# Residue replacements in a minibinder against an AcrR family regulator

The target was an AcrR family transcriptional regulator from Actinomycetes.

Target sequence: MTPTPPTDRRVRRTRTLLHTALIELISEKGYDNVTVQDILDRADVGRSTFYLHYPSKDQLLLSGMHHLQAELSARLSADAHSHESSVMAPLRPLFEHAADKRHLYRALLGSRATTVALRSGRRMLSDLLATHLHSRLNIDDRTRLDMMVAFLVNGLIGVLTWWHDTEPDLSAEQMYTSFERLAVEGLRSFESGNPK

Starting binder sequence: DDDDDDDDEEEEEEEEERDEEMREELERDVAGLSREEVLLLMIFVFDFMMDLFRVLSSSGSSSSRAVYRRVYRFLSILDDVLSEKLLRDQ

Folding the sequences together gives this model.
């Protein structure tokens, strides 16, 4: 195990500080109102240091995305087994994200960006769950599978919206566990009893 | 051998076709968004990818990697579409 060189670690840390500052400032006053000076103040980073890394705040945003994508790609390329404890386990991070980023969800809700995110996300989740459930459960009837997927996707969106709007005293883990239980019990009732 | 080679190429072509269809749909969906709405979505995608990275970096079983690969592909395509729109509209 060889540690990352100090220079690389410092560059990575500086970039993380700048990205975090940008995200916080966008949430507070909108991207167009965020200046480089605002970012410097929030990140506690010098102006010359900022411009050594990025020519503009737009490049800061784009670079952060590219770097993160490279990190994710590397981790996803590692060998992975196929065993899963719960068919709903892949949804756990969504509940944790919603809890951690409540202010971003509030800013997104009510704009046309929400409509795009929900339409696109609904389609992605529907395709994902249809494929995932088909491979994991004995559901032969396509109409039943489609109905189950529609129920789960819209139920997920519904409980997350309810959780966000009413703010019950429930943690992300409690929300996930409750949703997972409801989903699994519903899936068991839809499992084919007489496949051909 | 037709079975092995054809299956691998056909599967890759199907994934590329799905990605192209997804990209075209996303391009249509974001076309009418304002710059501020595009940036808000990019921040959302960035935060979602950060959480995915944390999940993949934590210890324990990574039993959901296939699902996370599909989520990553979606987020990556959406990011590309949003980035291109942001830069083009400047």
């Amino acid at each position: 195990m060889t540690p990352t060189p100090p220079t690389d670690r410092r560059v990575r840390r500086t970039r993380t500080l700048l990205h975090t500052a940008l995200i916080e400032l966008i949430s507070e006053k909108g991207y167009d109102n965020v200046t480089v000076q605002d970012i410097l103040d929030r990140a506690d980073v010098g102006r010359s240091t900022f411009y050594l890394h990025y020519p503009s705040k737009d490049q800061l945003l784009l670079s952060g995305m590219h770097h993160l994508q490279a990190e994710l790609s590397a981790r996803l390329s590692a060998d992975a087994h196929s065993h899963e404890s719960s068919v709903m386990a892949p949804l756990r991070p969504l509940f944790e994200h919603a809890a951690d980023k409540r202010h971003l969800y509030r800013a997104l809700l009510g704009s046309r960006a929400t409509t795009v995110a929900l339409r696109s996300g609904r389609r992605m989740l529907s395709d994902l769950l249809a494929t995932h459930l088909h491979s994991r459960l004995n559901i032969d009837d396509r109409t039943r599978l489609d109905m189950m997927v529609a129920f789960l996707v819209n139920g997920l969106i519904g409980v997350l919206t309810w959780w966000h709007d009413t703010e019950p005293d429930l943690s992300a883990e409690q929300m996930y566990t409750s949703f997972e239980r409801l989903a699994v019990e519903g899936l068991r009732s839809f499992e084919s009893g007489n496949p051909k | 051998d037709d079975d092995d080679d054809d299956d691998d190429e056909e599967e890759e072509e199907e994934e590329e076709e799905r990605d192209e269809e997804m990209r075209e749909e996303l391009e249509r969906d974001v076309a009418g968004l304002s710059r501020e709405e595009v940036l808000l979505l990019m921040i959302f995608v960035f935060d979602f990818m950060m959480d995915l990275f944390r999940v993949l970096s934590s210890s324990g079983s990574s039993s959901s990697r296939a699902v996370y690969r599909r989520v990553y592909r979606f987020l990556s395509i959406l990011d590309d579409v949003l980035s291109e729109k942001l830069l083009r509209d400047q």

Nothing was measured in a laboratory: every structure and every outcome was a computed prediction.

## F46Y and R70Q

The first mutant combined F46Y with R70Q, and predicted affinity rose over the starting design. In the binder's second helix, F46 had rested against target H19, I23, G64, M65 and L68, and tyrosine kept all but G64. In the third helix, position 70 moved from target T131 to L128. These modest shifts did not explain the gain or show which replacement produced it. The mutant became the current lead.

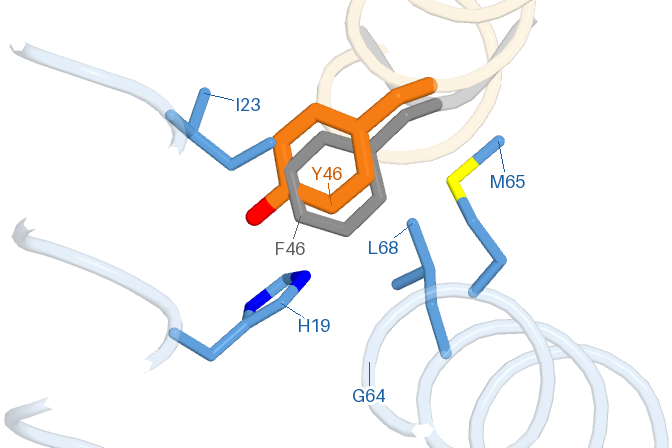
F46Y, with the old side chain in gray, the new one in orange, and target H19, I23, G64, M65 and L68 in blue. Here and below, any dashes link polar atoms that lie close in one sampled model; the text goes by what most predictions agree on, which may be fewer bonds.

## E25M and G32E

With E25M and G32E added in the first helix, the modelled interface improved. Binder E25 had formed a salt bridge with target R123, whereas methionine lay along R119, S120 and R123, and binder E21 took over the bridge. G32 had only grazed target R112, but E32 made a backbone hydrogen bond to it. Broader packing, the new bond or both may have helped. The two replacements were carried forward.

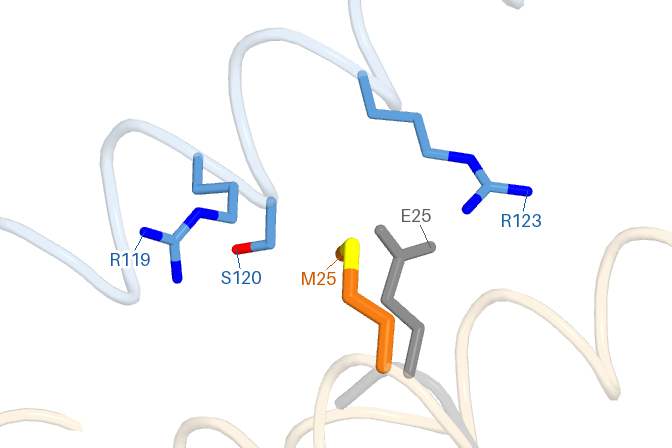
E25M beside target R119, S120 and R123.

## V71H

V71H, alone in the third helix, sent predicted affinity sharply down. Valine had scarcely reached target M124 and L128. Histidine pressed against target P93, L94 and L128 and hydrogen-bonded to the backbone of P90. The extra contacts did not make a better design, probably because a bulky polar ring suited these nonpolar surroundings poorly. The current lead kept valine.

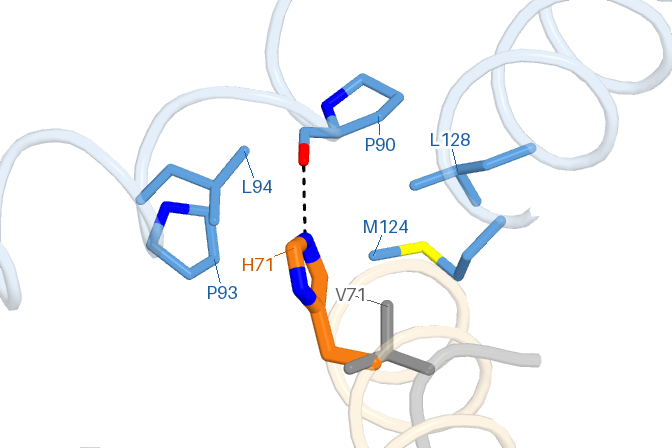
V71H among target P90, P93, L94, M124 and L128.

## M25E and S57A

When M25E was paired with S57A, the modelled interface deteriorated. The restored glutamate regained its salt bridge with target R123, but methionine's packing disappeared, as did the bridge from binder E21. At position 57, in the second helix, serine and alanine both just brushed target R75. The result was consistent with a preference for methionine at 25, without isolating it. Neither replacement was kept.

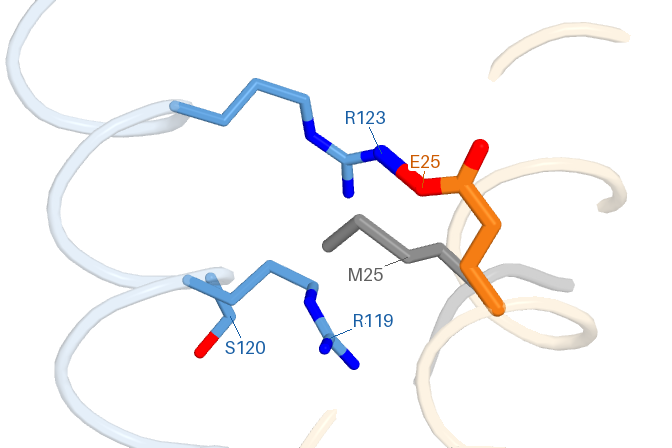
M25E with target R119, S120 and R123.

## E21R and M49Y

The mutant carrying E21R and M49Y had lower predicted affinity than the current lead. Reversing the charge at binder position 21 removed the salt bridge to target R123 and left no lasting contact. In the second helix, tyrosine met the same target residues as M49 had: L68, Q69 and L72. The lost charge pair or the stiffer, larger ring could have been responsible, and both replacements were dropped.

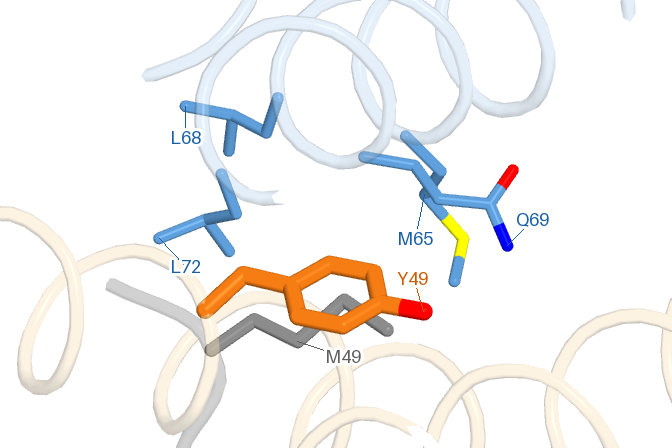
M49Y near target M65, L68, Q69 and L72.

## F74Y

F74Y, a single replacement in the third helix, raised predicted affinity. Phenylalanine had leaned on target S120 and M124. Tyrosine preserved that packing and added a hydrogen bond to S120, which binder M22 now touched as well. The hydroxyl probably helped by finding a polar partner while the ring kept its neighbours. This mutant became the current lead.

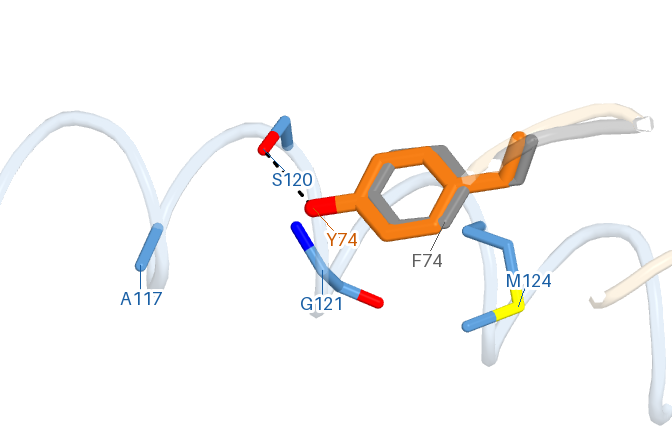
F74Y alongside target A117, S120, G121 and M124.

## S63Y and Y68W

Introducing S63Y and Y68W made the modelled interface deteriorate markedly. In the loop before the third helix, position 63 kept its backbone hydrogen bond to target S82, and the new ring reached A89, R92 and P93. Nearby, binder Y68 had touched target P90, and tryptophan extended to P93. Two enlarged side chains may have crowded the same stretch of the target. The mutant was set aside.

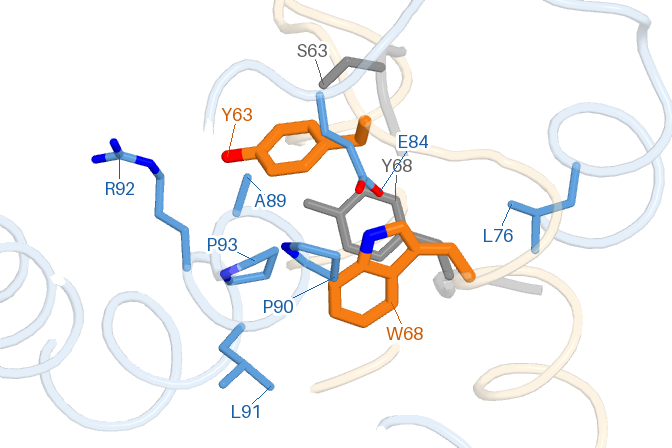
S63Y and Y68W with target L76, E84 and A89 through P93.

## S59Q and Y72N

Predicted affinity fell steeply with S59Q and Y72N. Binder loop position 59 had no stable contact before or after. In the third helix, Y72 had spread across target Q69, L72, S73 and L76 while hydrogen-bonding to the Q69 backbone. Asparagine bonded to Q69 and S73 but packed only against L76, suggesting that hydrogen bonds could not replace the ring's broad surface. The current lead stood.

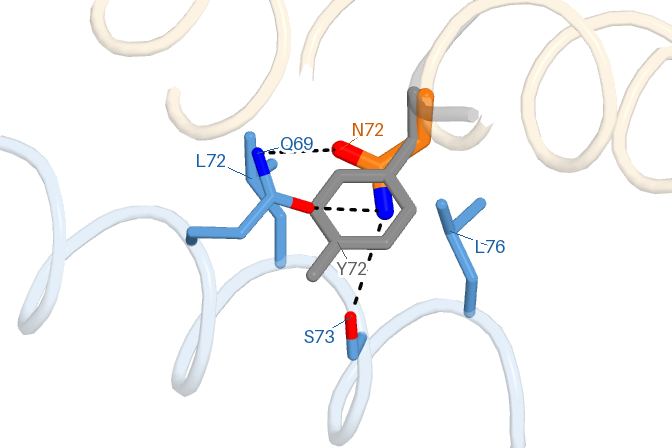
Y72N facing target Q69, L72, S73 and L76.

## S57A and D79I

Together, S57A and D79I left predicted affinity essentially unchanged. Alanine gave up the hydrogen bond that S57 made to target R75 in the current lead. In the third helix, isoleucine kept D79's contact with target M65 and exchanged a hydrogen bond to Q69 for packing. Neither bond appeared essential, although opposing effects could have cancelled. The replacements were not adopted.

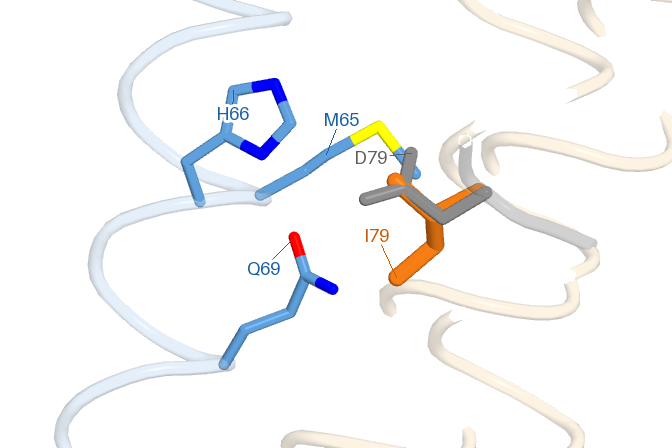
D79I next to target M65, H66 and Q69.

## R65P

On its own, R65P caused a large deterioration of the modelled interface. Near the start of the third helix, arginine had hydrogen-bonded to the backbone of target R75 and rested on A80. Proline made only glancing contact with target L76 and A80. It lacks arginine's reach and hydrogen-bond donors and also restricts the backbone, any of which could account for the loss. Arginine stayed.

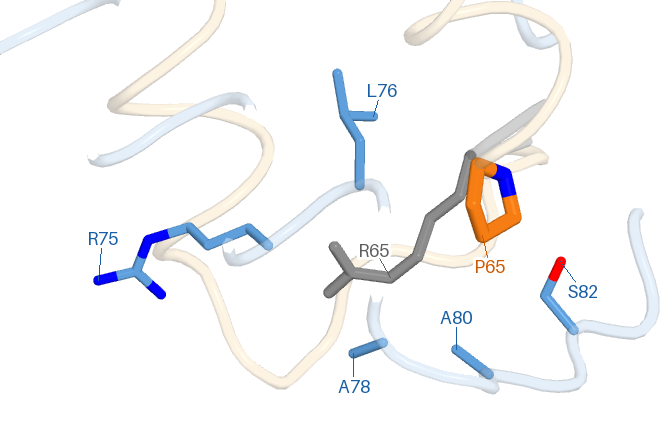
R65P with target R75, L76, A78, A80 and S82.

## D19A and V67L

Combining D19A with V67L lowered predicted affinity greatly. Position 19, in the first helix, made no consistent contact in either form. In the third helix, leucine touched target P90, L128 and H132, just as valine had. Farther away, binder E21 and M22 lost contacts, so the longer side chain might have shifted the binder, but the local contacts offered no explanation. The mutant was discarded.

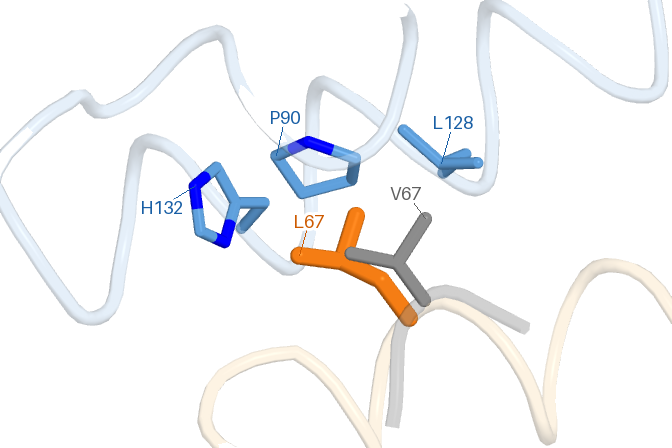
V67L against target P90, L128 and H132.

## R18L and F44H

R18L and F44H produced a poorer modelled interface. In the first helix, R18 had lain against target D127, whereas leucine merely skimmed R123. In the second, F44 had nestled among target L104, Y105 and L108. Histidine lost Y105 while gaining a hydrogen bond to the L104 backbone. Removing a positive charge near an aspartate and adding polarity to a hydrophobic patch were both plausible costs. The current lead was retained.

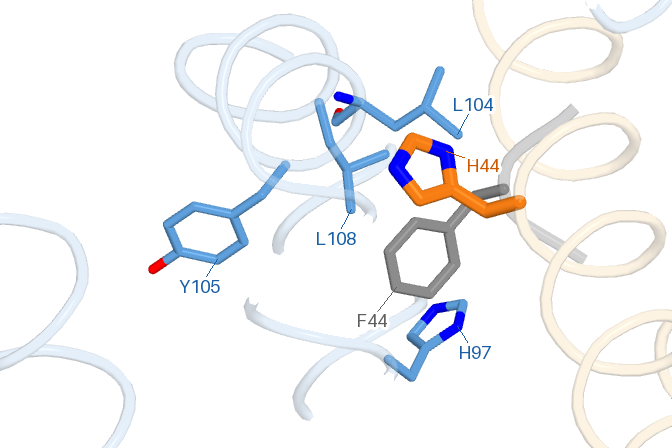
F44H among target H97, L104, Y105 and L108.

## D29R and Y46D

For D29R with Y46D, predicted affinity plunged. Binder D29, in the first helix, had touched target V116 and formed a salt bridge with R119, while Y46 had covered target I23, L61, G64, M65 and L68. The mutant could not be placed reliably on the target, so its contacts were unknown. Repulsion from R119 and a charge on a largely nonpolar surface were possible causes. Neither replacement went forward.

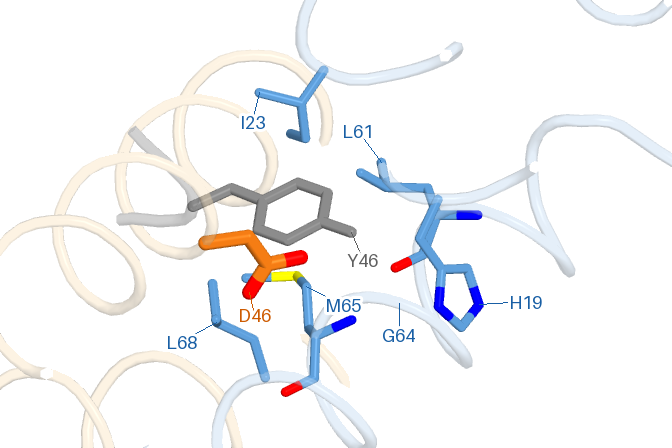
Y46D laid onto the earlier design's pose, with target H19, I23, L61, G64, M65 and L68.

## L26I and L86Y

The modelled interface deteriorated badly with L26I and L86Y. Binder L26, in the first helix, had contacted target S120, but isoleucine only grazed R123. Late in the third helix, L86 had sat against target L62, whereas tyrosine hardly reached Y31 and L61. Binder E21 and M22 also lost contacts. Leucine's shape may have mattered at either site, and both leucines remained.

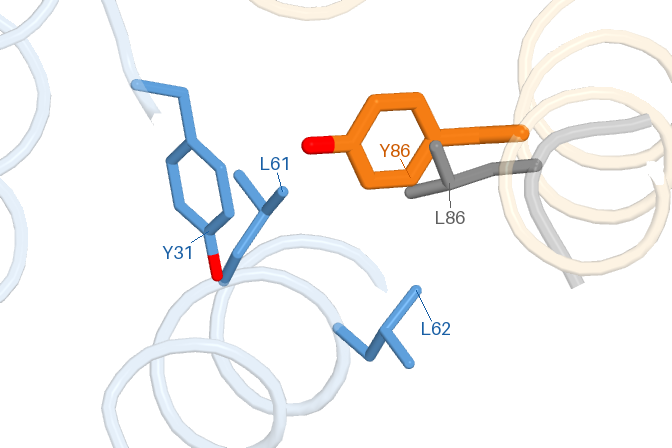
L86Y near target Y31, L61 and L62.

## Y46N and S57E

Pairing Y46N with S57E reduced predicted affinity. Asparagine hydrogen-bonded to target H19 and still touched I23, but abandoned tyrosine's contacts with L61, G64, M65 and L68. Glutamate turned serine's hydrogen bond with target R75 into a salt bridge. The new polar interactions seemingly failed to make up for the missing ring, though the two effects were not separated. The current lead was unchanged.

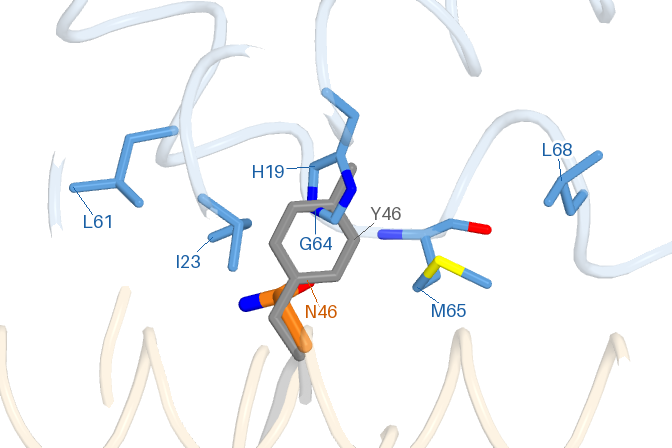
Y46N with target H19, I23, L61, G64, M65 and L68.

## R18F and D51M

With R18F and D51M, predicted affinity fell. Phenylalanine at binder position 18 lost the contact with target D127, as leucine had. In the second helix, methionine retained D51's contact with target H97 and added P93. Elsewhere, binder Y74 lost its hydrogen bond to target S120. Either loss might have outweighed the added packing, and the mutant was not kept.

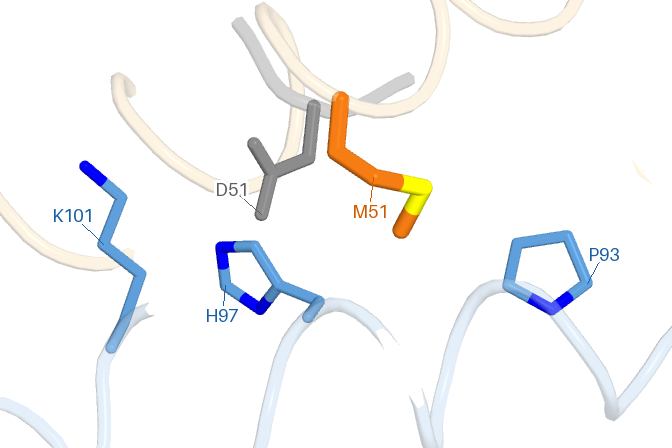
D51M beside target P93, H97 and K101.

## The resulting design

The best design carried F46Y, R70Q, E25M, G32E and F74Y. Its interface was modelled with confidence, and its predicted affinity was far above that of the start.

Final binder sequence: DDDDDDDDEEEEEEEEERDEEMREMLERDVAELSREEVLLLMIFVYDFMMDLFRVLSSSGSSSSRAVYRQVYRYLSILDDVLSEKLLRDQ

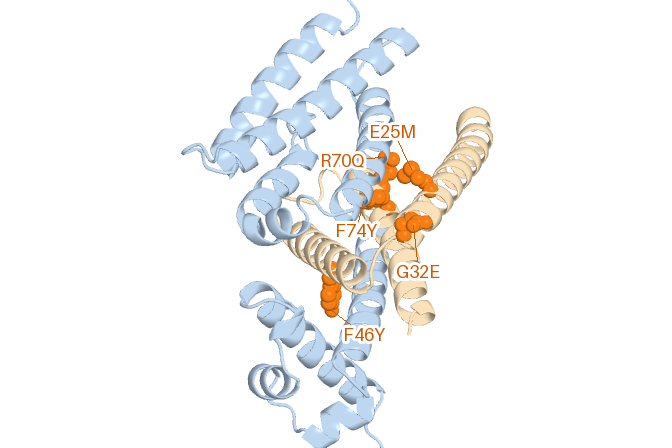
The whole final complex, with the target in pale blue, the binder in pale orange, and side chains that differ from the start as orange spheres.

## What this target wanted from a binder

The predictions favored broad nonpolar packing edged with polar contacts. The clearest evidence came from single replacements in the binder: tyrosine at 74 to pack and hydrogen-bond at target S120, small nonpolar valine over histidine at 71, and arginine over proline at 65 to reach the backbone of target R75.

Paired replacements gave more tentative guidance. They pointed to aromatic rings at binder positions 44, 46 and 72, facing the target patches around L108, L68 and L76 respectively, along with methionine at 25 and 49 and leucine at 26 and 86. In the first helix, the favored designs matched charges, with binder R18 near target D127, E21 against target R123 and D29 against target R119.

The predictions disfavored mutants that traded those rings for smaller polar side chains, reversed those acidic charges, or added bulk at binder positions 63, 67 and 68 near target P90. New hydrogen bonds did not rescue mutants that gave up existing packing.